The starting design was a nanobody directed at the pilus assembly protein PilZ from Halomonadaceae, and it sat against that target with all three CDR loops and part of its framework. Every structure and binding outcome described here was computed rather than measured.

Target sequence: MTGDSMRDTSEKRDFIRMHVDTVIELFEDGSDQRMEGRCVDLSATGMAVEMERELAEGQRVHTSLPSNNPDFPPFETVSSVLRSEPIEGGRWRVGLRIEEVKR

Starting nanobody: QVQLVESGGGLVQPGGSLRLSCAASGFTVSNYYLAWFRQAPGKEREGVSWLTSGGGSTTYVDSVKDRFTISRHNANNTVYLQMNMLKPEDTAIYYCAAIDIYSIATGAGLEVYWGQGTQVTVSS

The predicted pose of the binder on its target:
Amino acid sequence: MTGDSMRDTSEKRDFIRMHVDTVIELFEDGSDQRMEGRCVDLSATGMAVEMERELAEGQRVHTSLPSNNPDFPPFETVSSVLRSEPIEGGRWRVGLRIEEVKR
Amino acid sequence: QVQLVESGGGLVQPGGSLRLSCAASGFTVSNYYLAWFRQAPGKEREGVSWLTSGGGSTTYVDSVKDRFTISRHNANNTVYLQMNMLKPEDTAIYYCAAIDIYSIATGAGLEVYWGQGTQVTVSS
């Protein structure tokens, strides 16, 4: 039996959320200004990022989770903003829908 | 071909310790995000701890912080979870997972390889 067998393993893969805490760089589409945040949640279809300002719903953003390991490439996307919600300390929790994974 | 096999579960008293092991074959663990998940009776499977493929960052859910430690030994292709100060609430089947974050690009979703699970029971 391989990963393409009739067992349930492949279906469960699509619904995993990873609780992470890693630096993420972002820039809005059409801008050269880089922003930094912390990716706190990652799944097959989306990310949650905690950062210092809100982003407008529907805004396209480019994201990069840089790697400290040269054998592990950065995880880069083009995403769209689903929502921005205020959180403690004047920060924002920004929900992103992953539209495209670069590489 | 691709396989994860957990071991080290068992019955332990509150306050005790266990070390779970997860031996991988058919792939190299350093190329994957690594995780431990658990599932208590009647509950959904929940993530417990994560380790990036490079090993530079570890993450834990709040309920296990400072008690559990995820680690990796590349020479043995093995992932570990050291569990200290165990509580009855930690009783669950524990699953090792290897996560290919680049599988999103295929449109198939986030591909995860699971082990079979190992039972941890914390009871007096």
């Amino acid at each position: 039996m391989t990963g393409d067998s009739m067992r349930d393993t492949s279906e469960k893969r699509d619904f995993i959320r990873m609780h992470v805490d890693t630096v993420i760089e972002l820039f809005e589409d059409g801008s050269d200004q880089r922003m930094e945040g912390r990716c706190v949640d990652l799944s097959a279809t989306g990310m949650a990022v905690e950062m210092e300002r809100e982003l407008a719903e529907g805004q396209r953003v480019h994201t990069s989770l840089p790697s400290n390991n040269p054998d592990f490439p950065p995880f880069e996307t083009v995403s769209s903003v689903l929502r921005s919600e205020p959180i403690e300390g004047g920060r924002w929790r920004v929900g992103l829908r992953i539209e495209e994974v670069k590489r | 071909q691709v396989q994860l096999v957990e071991s080290g579960g068992g019955l332990v008293q509150p306050g005790g310790s266990l070390r779970l092991s997860c031996a991988a074959s058919g792939f190299t663990v350093s190329n994957y995000y690594l995780a431990w998940f658990r599932q208590a009776p009647g509950k959904e499977r929940e993530g417990v701890s994560w380790l990036t493929s490079g090993g530079g960052s570890t993450t834990y859910v709040d309920s296990v912080k400072d008690r559990f430690t995820i680690s990796r030994h590349n020479a043995n292709n093995t992932v570990y979870l050291q569990m200290n100060m165990l509580k009855p609430e930690d009783t669950a089947i524990y699953y090792c997972a290897a996560i290919d974050i680049y599988s999103i690009a295929t449109g198939a979703g986030l591909e995860v390889y699971w082990g079979q699970g190992t039972q941890v029971t914390v009871s007096s």

Numbering runs sequentially along each chain, not by an antibody scheme. The nanobody's Phe37, Leu110, Val112 and Trp114 gathered around the target's Ile16, while its Tyr33, Trp50, Ile99, Ile101 and Leu110 met the target's Met18. In CDR3, Tyr102 lay against the target's Phe72, Pro73 and Phe75, and in CDR2, Ser53 also reached Phe72. Each mutant was made from the best design so far, the incumbent, and compared with it.

The outcome of Tyr33 to Met, Ser53 to Tyr and Ile101 to Arg, made together, was a predicted loss of binding. The mutant could not be placed reliably on the target. The original residues had touched the target's Met18, Phe72 and Phe75, so a charged arginine may have suited this nonpolar surface poorly, but the three effects could not be separated.

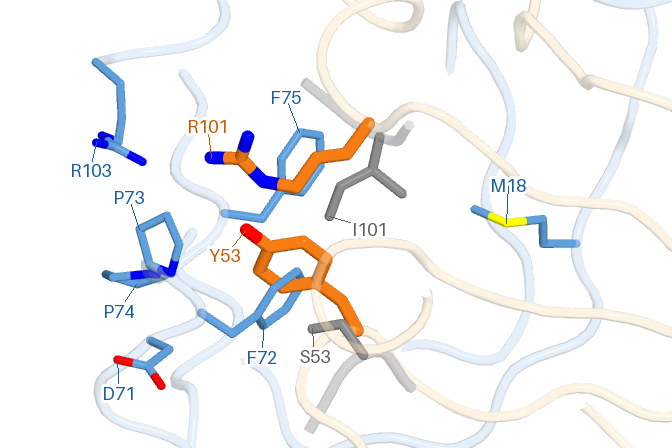
Ile101 to Arg and Ser53 to Tyr, laid onto the earlier pose near the target's Met18, Phe72 and Phe75, with old side chains gray, new ones orange and target residues blue. The close-ups each come from a single predicted structure, whose polar contacts are dashed; the description keeps to bonds found in a majority of the models.

When Ala108 to Gly, Leu110 to Trp and Glu111 to Arg were combined in CDR3, predicted binding improved greatly. Trp110 kept the leucine's contacts with the target's Ile16, Met18, Ser43 and Ala44, extended to Leu42, and formed a backbone hydrogen bond with Asp14. Arg111 lay against the target's Arg13 despite their like charge, and Gly108 only grazed the surface. Elsewhere, the nanobody's Arg45 gained a salt bridge to the target's Asp14, and its Ser103 a hydrogen bond to Arg13. The larger ring plausibly covered more nonpolar surface, though this mutant alone could not apportion credit. It became the incumbent.

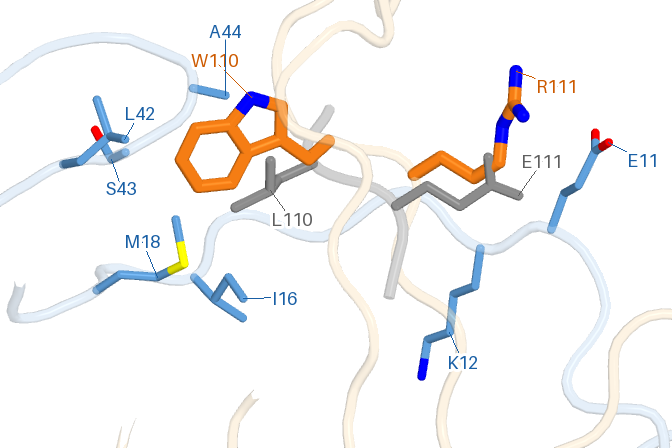
Leu110 to Trp and Glu111 to Arg beside the target's Glu11, Lys12, Ile16, Met18 and Leu42.

Engineered into the incumbent, Gly56 to Asn, Ser57 to Gly and Ser103 to Thr loosened modelled binding. Asn56, like the glycine, scarcely reached the target's Asn68. Ser57 had hydrogen-bonded to the backbone of the target's Asp21, and Ser103 to its Arg13, and neither replacement held a steady contact. Either loss may have mattered, and both serines were kept.

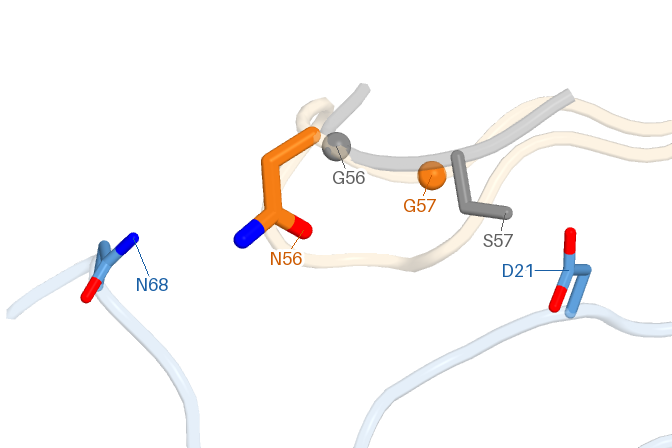
Gly56 to Asn and Ser57 to Gly near the target's Asp21 and Asn68.

For Gly108 to Met, the computed change in binding was negligible. The long side chain merely brushed the target's Arg13, Asp14 and Phe15, which suggested that it had no pocket to fill. Glycine stayed.

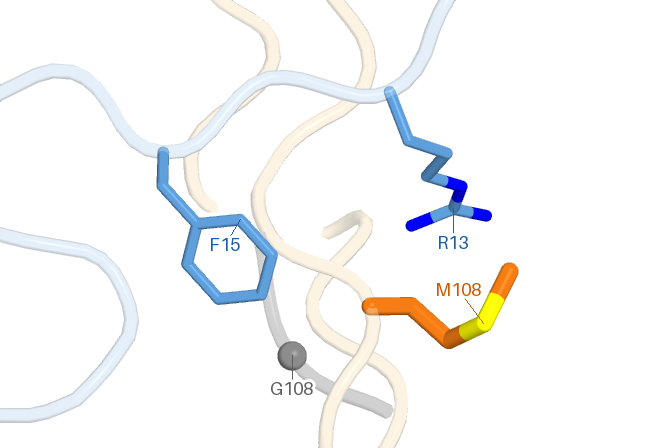
Gly108 to Met near the target's Arg13 and Phe15.

The outcome of Ser53 to Thr was no real change in predicted binding. In the incumbent, Ser53 only skimmed the target's Asn68, and threonine skimmed Ser67 and Asn69 as well. An extra methyl group apparently gave too little reach for a firm contact, and the mutation was dropped.

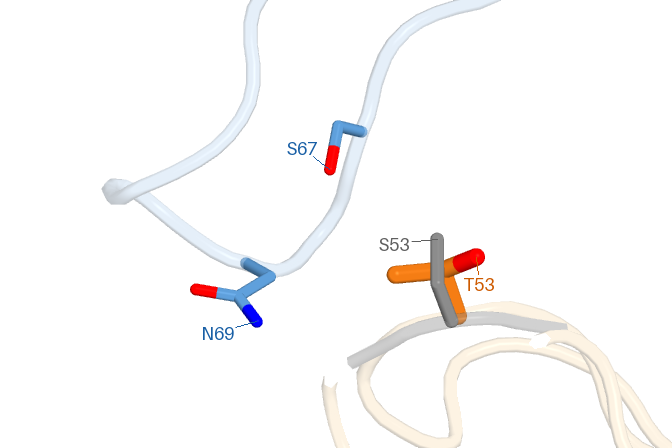
Ser53 to Thr near the target's Ser67 and Asn69.

With Gly109 to Leu, predicted binding improved. Glycine had hovered near the target's Arg13, Asp14 and Phe15, and leucine settled against all three. A nonpolar side chain can lie on an aromatic ring and on the aliphatic stem of an arginine, and this packing seemed to outweigh the loss of the salt bridge from the nanobody's Arg45 to the target's Asp14. The mutant became the incumbent.

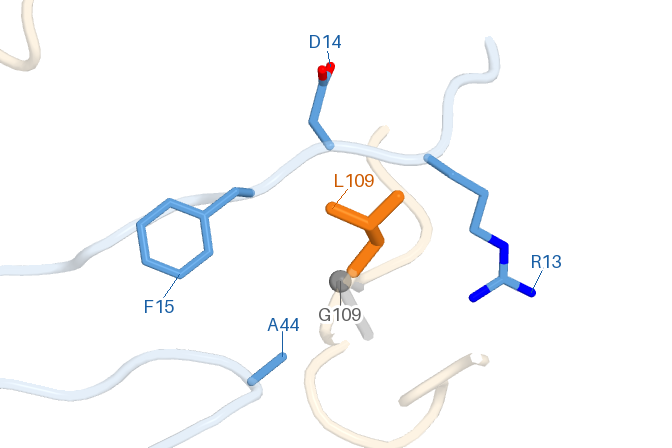
Gly109 to Leu among the target's Arg13, Asp14, Phe15 and Ala44.

Introduced together into CDR2, Trp50 to Phe, Thr52 to Tyr and Ser57 to Arg preserved modelled binding. Phe50 still covered the target's Met18 and His19, and Tyr52 reached its Phe72. Arg57 formed a salt bridge with the target's Asp21 but came close to its like-charged Arg38. Meanwhile, the nanobody's Asn31 lost its hold on the target's Asn69 and Phe72. Gains and losses may have cancelled, and the incumbent stood.

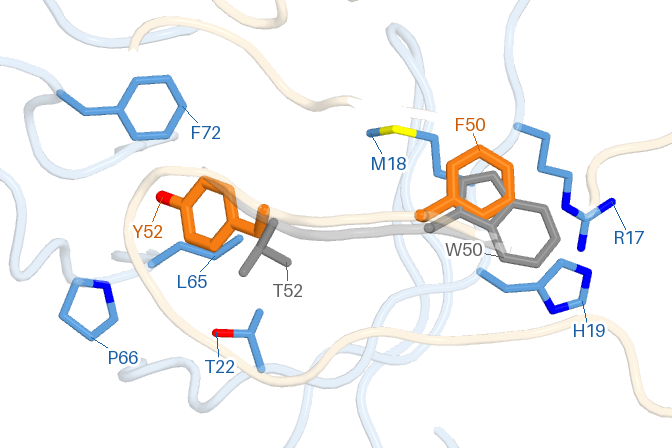
Trp50 to Phe and Thr52 to Tyr near the target's Met18, His19 and Phe72.

For Ser57 to Arg alone, the computed change in binding was a decrease. Like serine, arginine hydrogen-bonded to the backbone of the target's Asp21, and it added a salt bridge to that residue, so the contacts did not explain the result. In general, an exposed salt bridge may fail to repay the cost of immobilizing a long, well-hydrated side chain. Serine was retained.

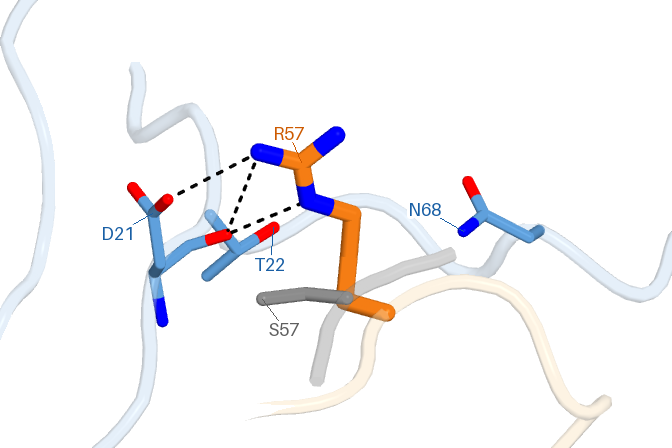
Ser57 to Arg near the target's Asp21, Thr22 and Asn68.

The outcome of Tyr102 to Met was no appreciable change in predicted binding. Tyrosine had rested on the target's Phe72, Pro73 and Phe75 and hydrogen-bonded to the Pro73 backbone. Methionine kept the Phe75 contact and made a backbone hydrogen bond to the target's Arg103, while the nanobody's Tyr33 moved onto Phe72. The aromatic ring thus appeared dispensable, although with nothing gained it remained.

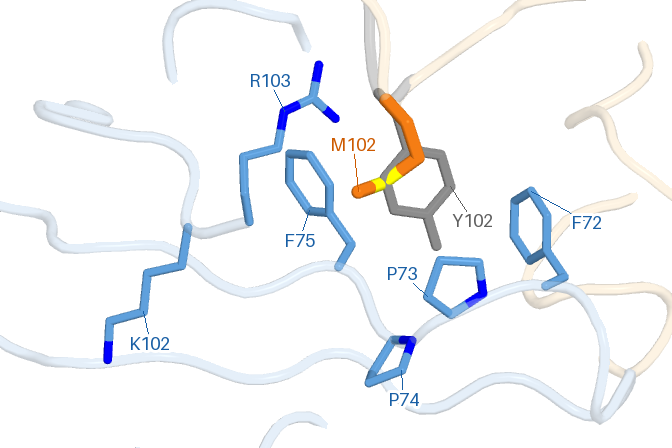
Tyr102 to Met beside the target's Phe72, Pro73, Phe75 and Arg103.

When the reversion Trp110 to Leu was tested, predicted binding worsened sharply. No dependable pose was found without the indole that had spanned the target's Ile16, Met18, Leu42, Ser43 and Ala44. Leucine had been accommodated here in the starting design, so the remodelled loop had perhaps come to depend on the larger ring. Tryptophan stayed.

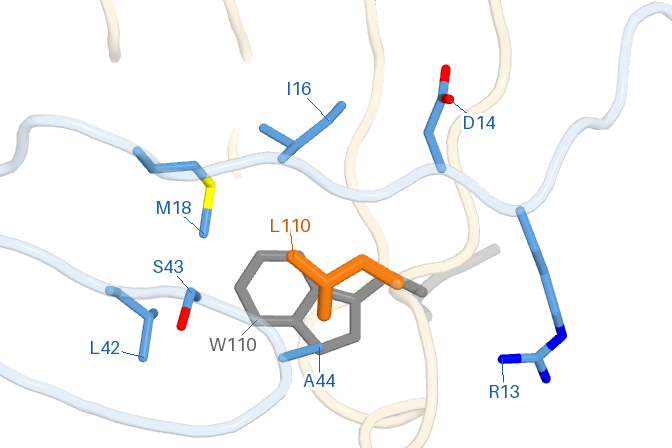
Trp110 to Leu near the target's Ile16, Met18, Leu42, Ser43 and Ala44.

Placed in the incumbent, Trp110 to Phe loosened modelled binding. Phenylalanine kept the backbone hydrogen bond with the target's Asp14 and the contacts with Met18, Ser43 and Ala44, but no longer reached Ile16 or Leu42. The order of tryptophan, then phenylalanine, then leucine suggested that this site rewarded a broad, flat side chain. The incumbent was unchanged.

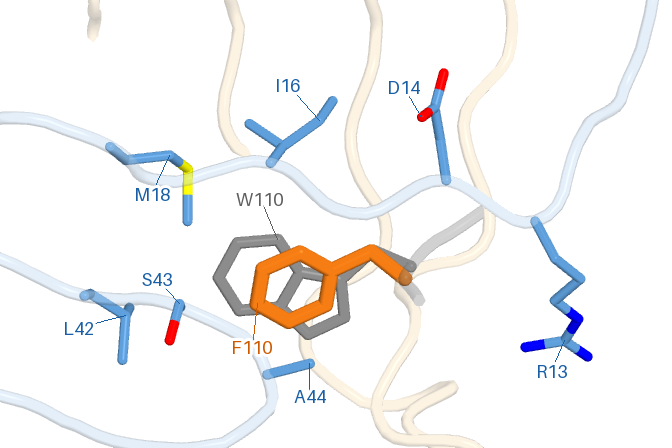
Trp110 to Phe near the target's Ile16, Met18, Leu42, Ser43 and Ala44.

For Thr52 to Asn, the computed change in binding was essentially none. The side chain traded a glancing contact with the target's Val20 for an equally faint one with its Asn68. Neither residue seemed to contribute much, and threonine was kept.

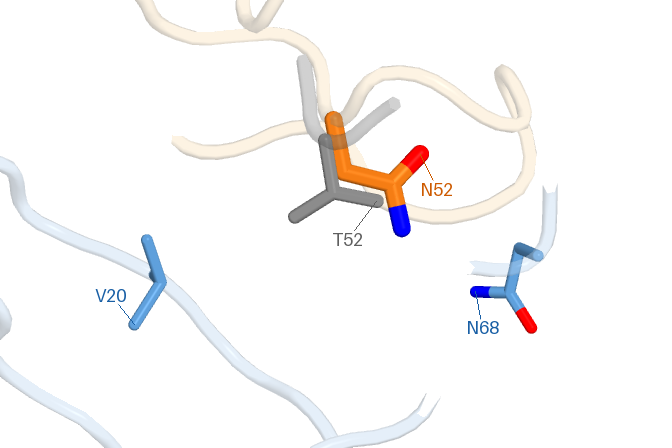
Thr52 to Asn near the target's Val20 and Asn68.

The outcome of Ser57 to Tyr was a large predicted loss of binding. Serine had hydrogen-bonded to the backbone of the target's Asp21, whereas the mutant gave no trustworthy pose and was discarded. As arginine alone had also been unfavorable, the position probably accommodated bulk poorly.

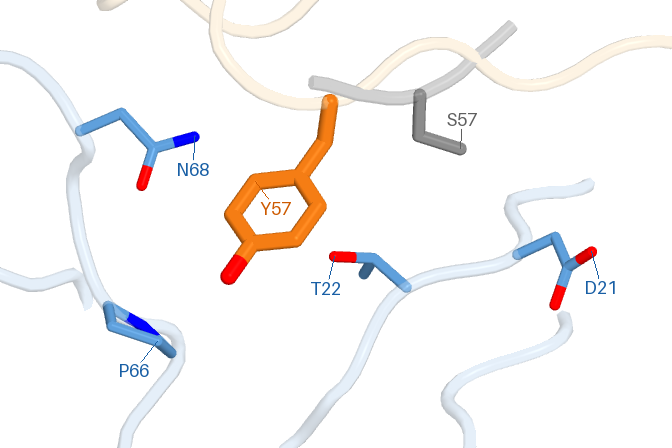
Ser57 to Tyr near the target's Asp21, Thr22, Pro66 and Asn68.

With Ser53 to Gln, predicted binding improved. Where serine had just grazed the target's Asn68, glutamine hydrogen-bonded to Ser67 and leaned on Phe72. The backbone of the nanobody's Ser30 also gained a hydrogen bond to the target's Asn69. A longer, flexible polar side chain apparently crossed a gap that serine and threonine could not, and this mutant became the incumbent.

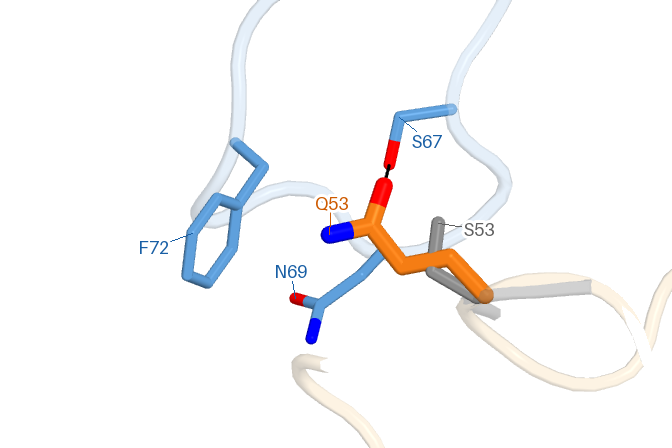
Ser53 to Gln beside the target's Ser67, Asn69 and Phe72.

Built into the incumbent, Ser30 to Thr preserved modelled binding. Both residues hydrogen-bonded to the target's Asn69 through their own backbone, which probably made the side chain of little consequence. Serine remained.

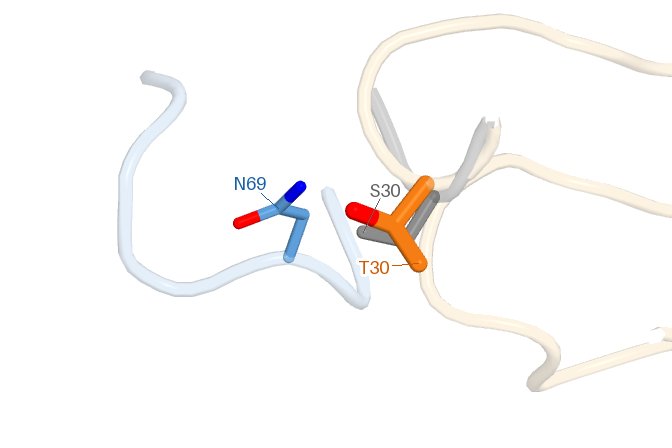
Ser30 to Thr near the target's Asn69.

For Gly56 to Asp, the computed change in binding was an increase. Glycine had hardly met the target's Asn68, but aspartate lay against it and formed a hydrogen bond, as suits a carboxylate facing an amide. This apparently outweighed the loss of hydrogen bonds from the nanobody's Asn31 and Gln53 to the target's Asn69 and Ser67, respectively. Asparagine had made no such bond in an earlier triple mutant, though its different background prevented a clean comparison. Asp56 was carried forward.

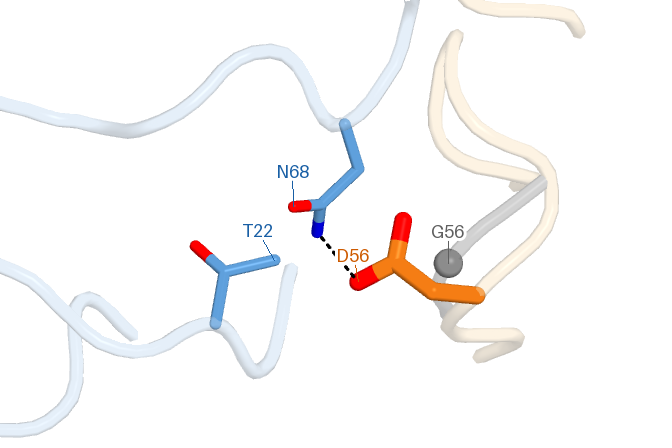
Gly56 to Asp near the target's Thr22 and Asn68.

The outcome of Thr52 to Gln, Ser57 to Tyr and Tyr113 to Asn together was a large predicted loss of binding. Gln52 hydrogen-bonded to the target's Asn68, while the nanobody's Asp56 lost its contacts there. Tyr57 rested on the target's Thr22 and gave up the hydrogen bond to Asp21, and Asn113 touched the target's Glu11 as tyrosine had. Tyr57 was the likeliest cause, given its effect alone, but the other mutations may have contributed. None was kept.

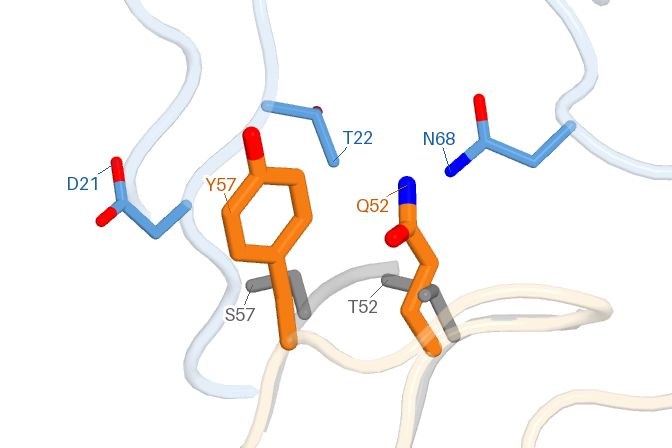
Ser57 to Tyr and Thr52 to Gln near the target's Asp21, Thr22 and Asn68.

The best design overall carried Ser53 to Gln, Gly56 to Asp, Ala108 to Gly, Gly109 to Leu, Leu110 to Trp and Glu111 to Arg. It was predicted to bind far better than the start, with a confidently modelled interface. In it, the nanobody's Arg111 formed a salt bridge with the target's Glu11, and its Trp110, Val112 and Trp114 paired backbone to backbone with the target's Asp14, Lys12 and Ser10.

Final nanobody: QVQLVESGGGLVQPGGSLRLSCAASGFTVSNYYLAWFRQAPGKEREGVSWLTQGGDSTTYVDSVKDRFTISRHNANNTVYLQMNMLKPEDTAIYYCAAIDIYSIATGGLWRVYWGQGTQVTVSS

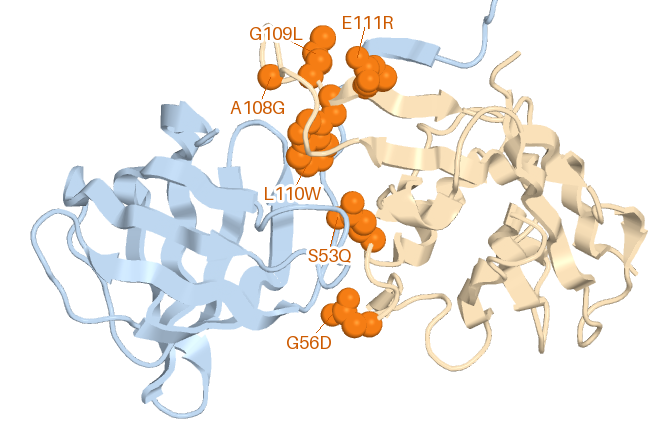
The whole final complex, with the target pale blue, the nanobody pale orange and side chains that differ from the start as orange spheres.

Against this target, the predictions favored a large aromatic side chain at nanobody position 110, with tryptophan the best tested, spanning the target's Ile16, Met18 and Leu42. Beside it, they favored leucine at 109 to cover the target's Arg13 to Phe15. In CDR2 they favored polar side chains of suitable length: glutamine at 53 reaching the target's Asn69 and Phe72, aspartate at 56 facing its Asn68, and a small serine at 57 bonding to its Asp21 backbone. Nanobody positions 30, 52, 102 and 108 tolerated the single substitutions tried. The changes to avoid, by these predictions, were shrinking Trp110, enlarging Ser57, and adding a salt bridge on the assumption that it must help.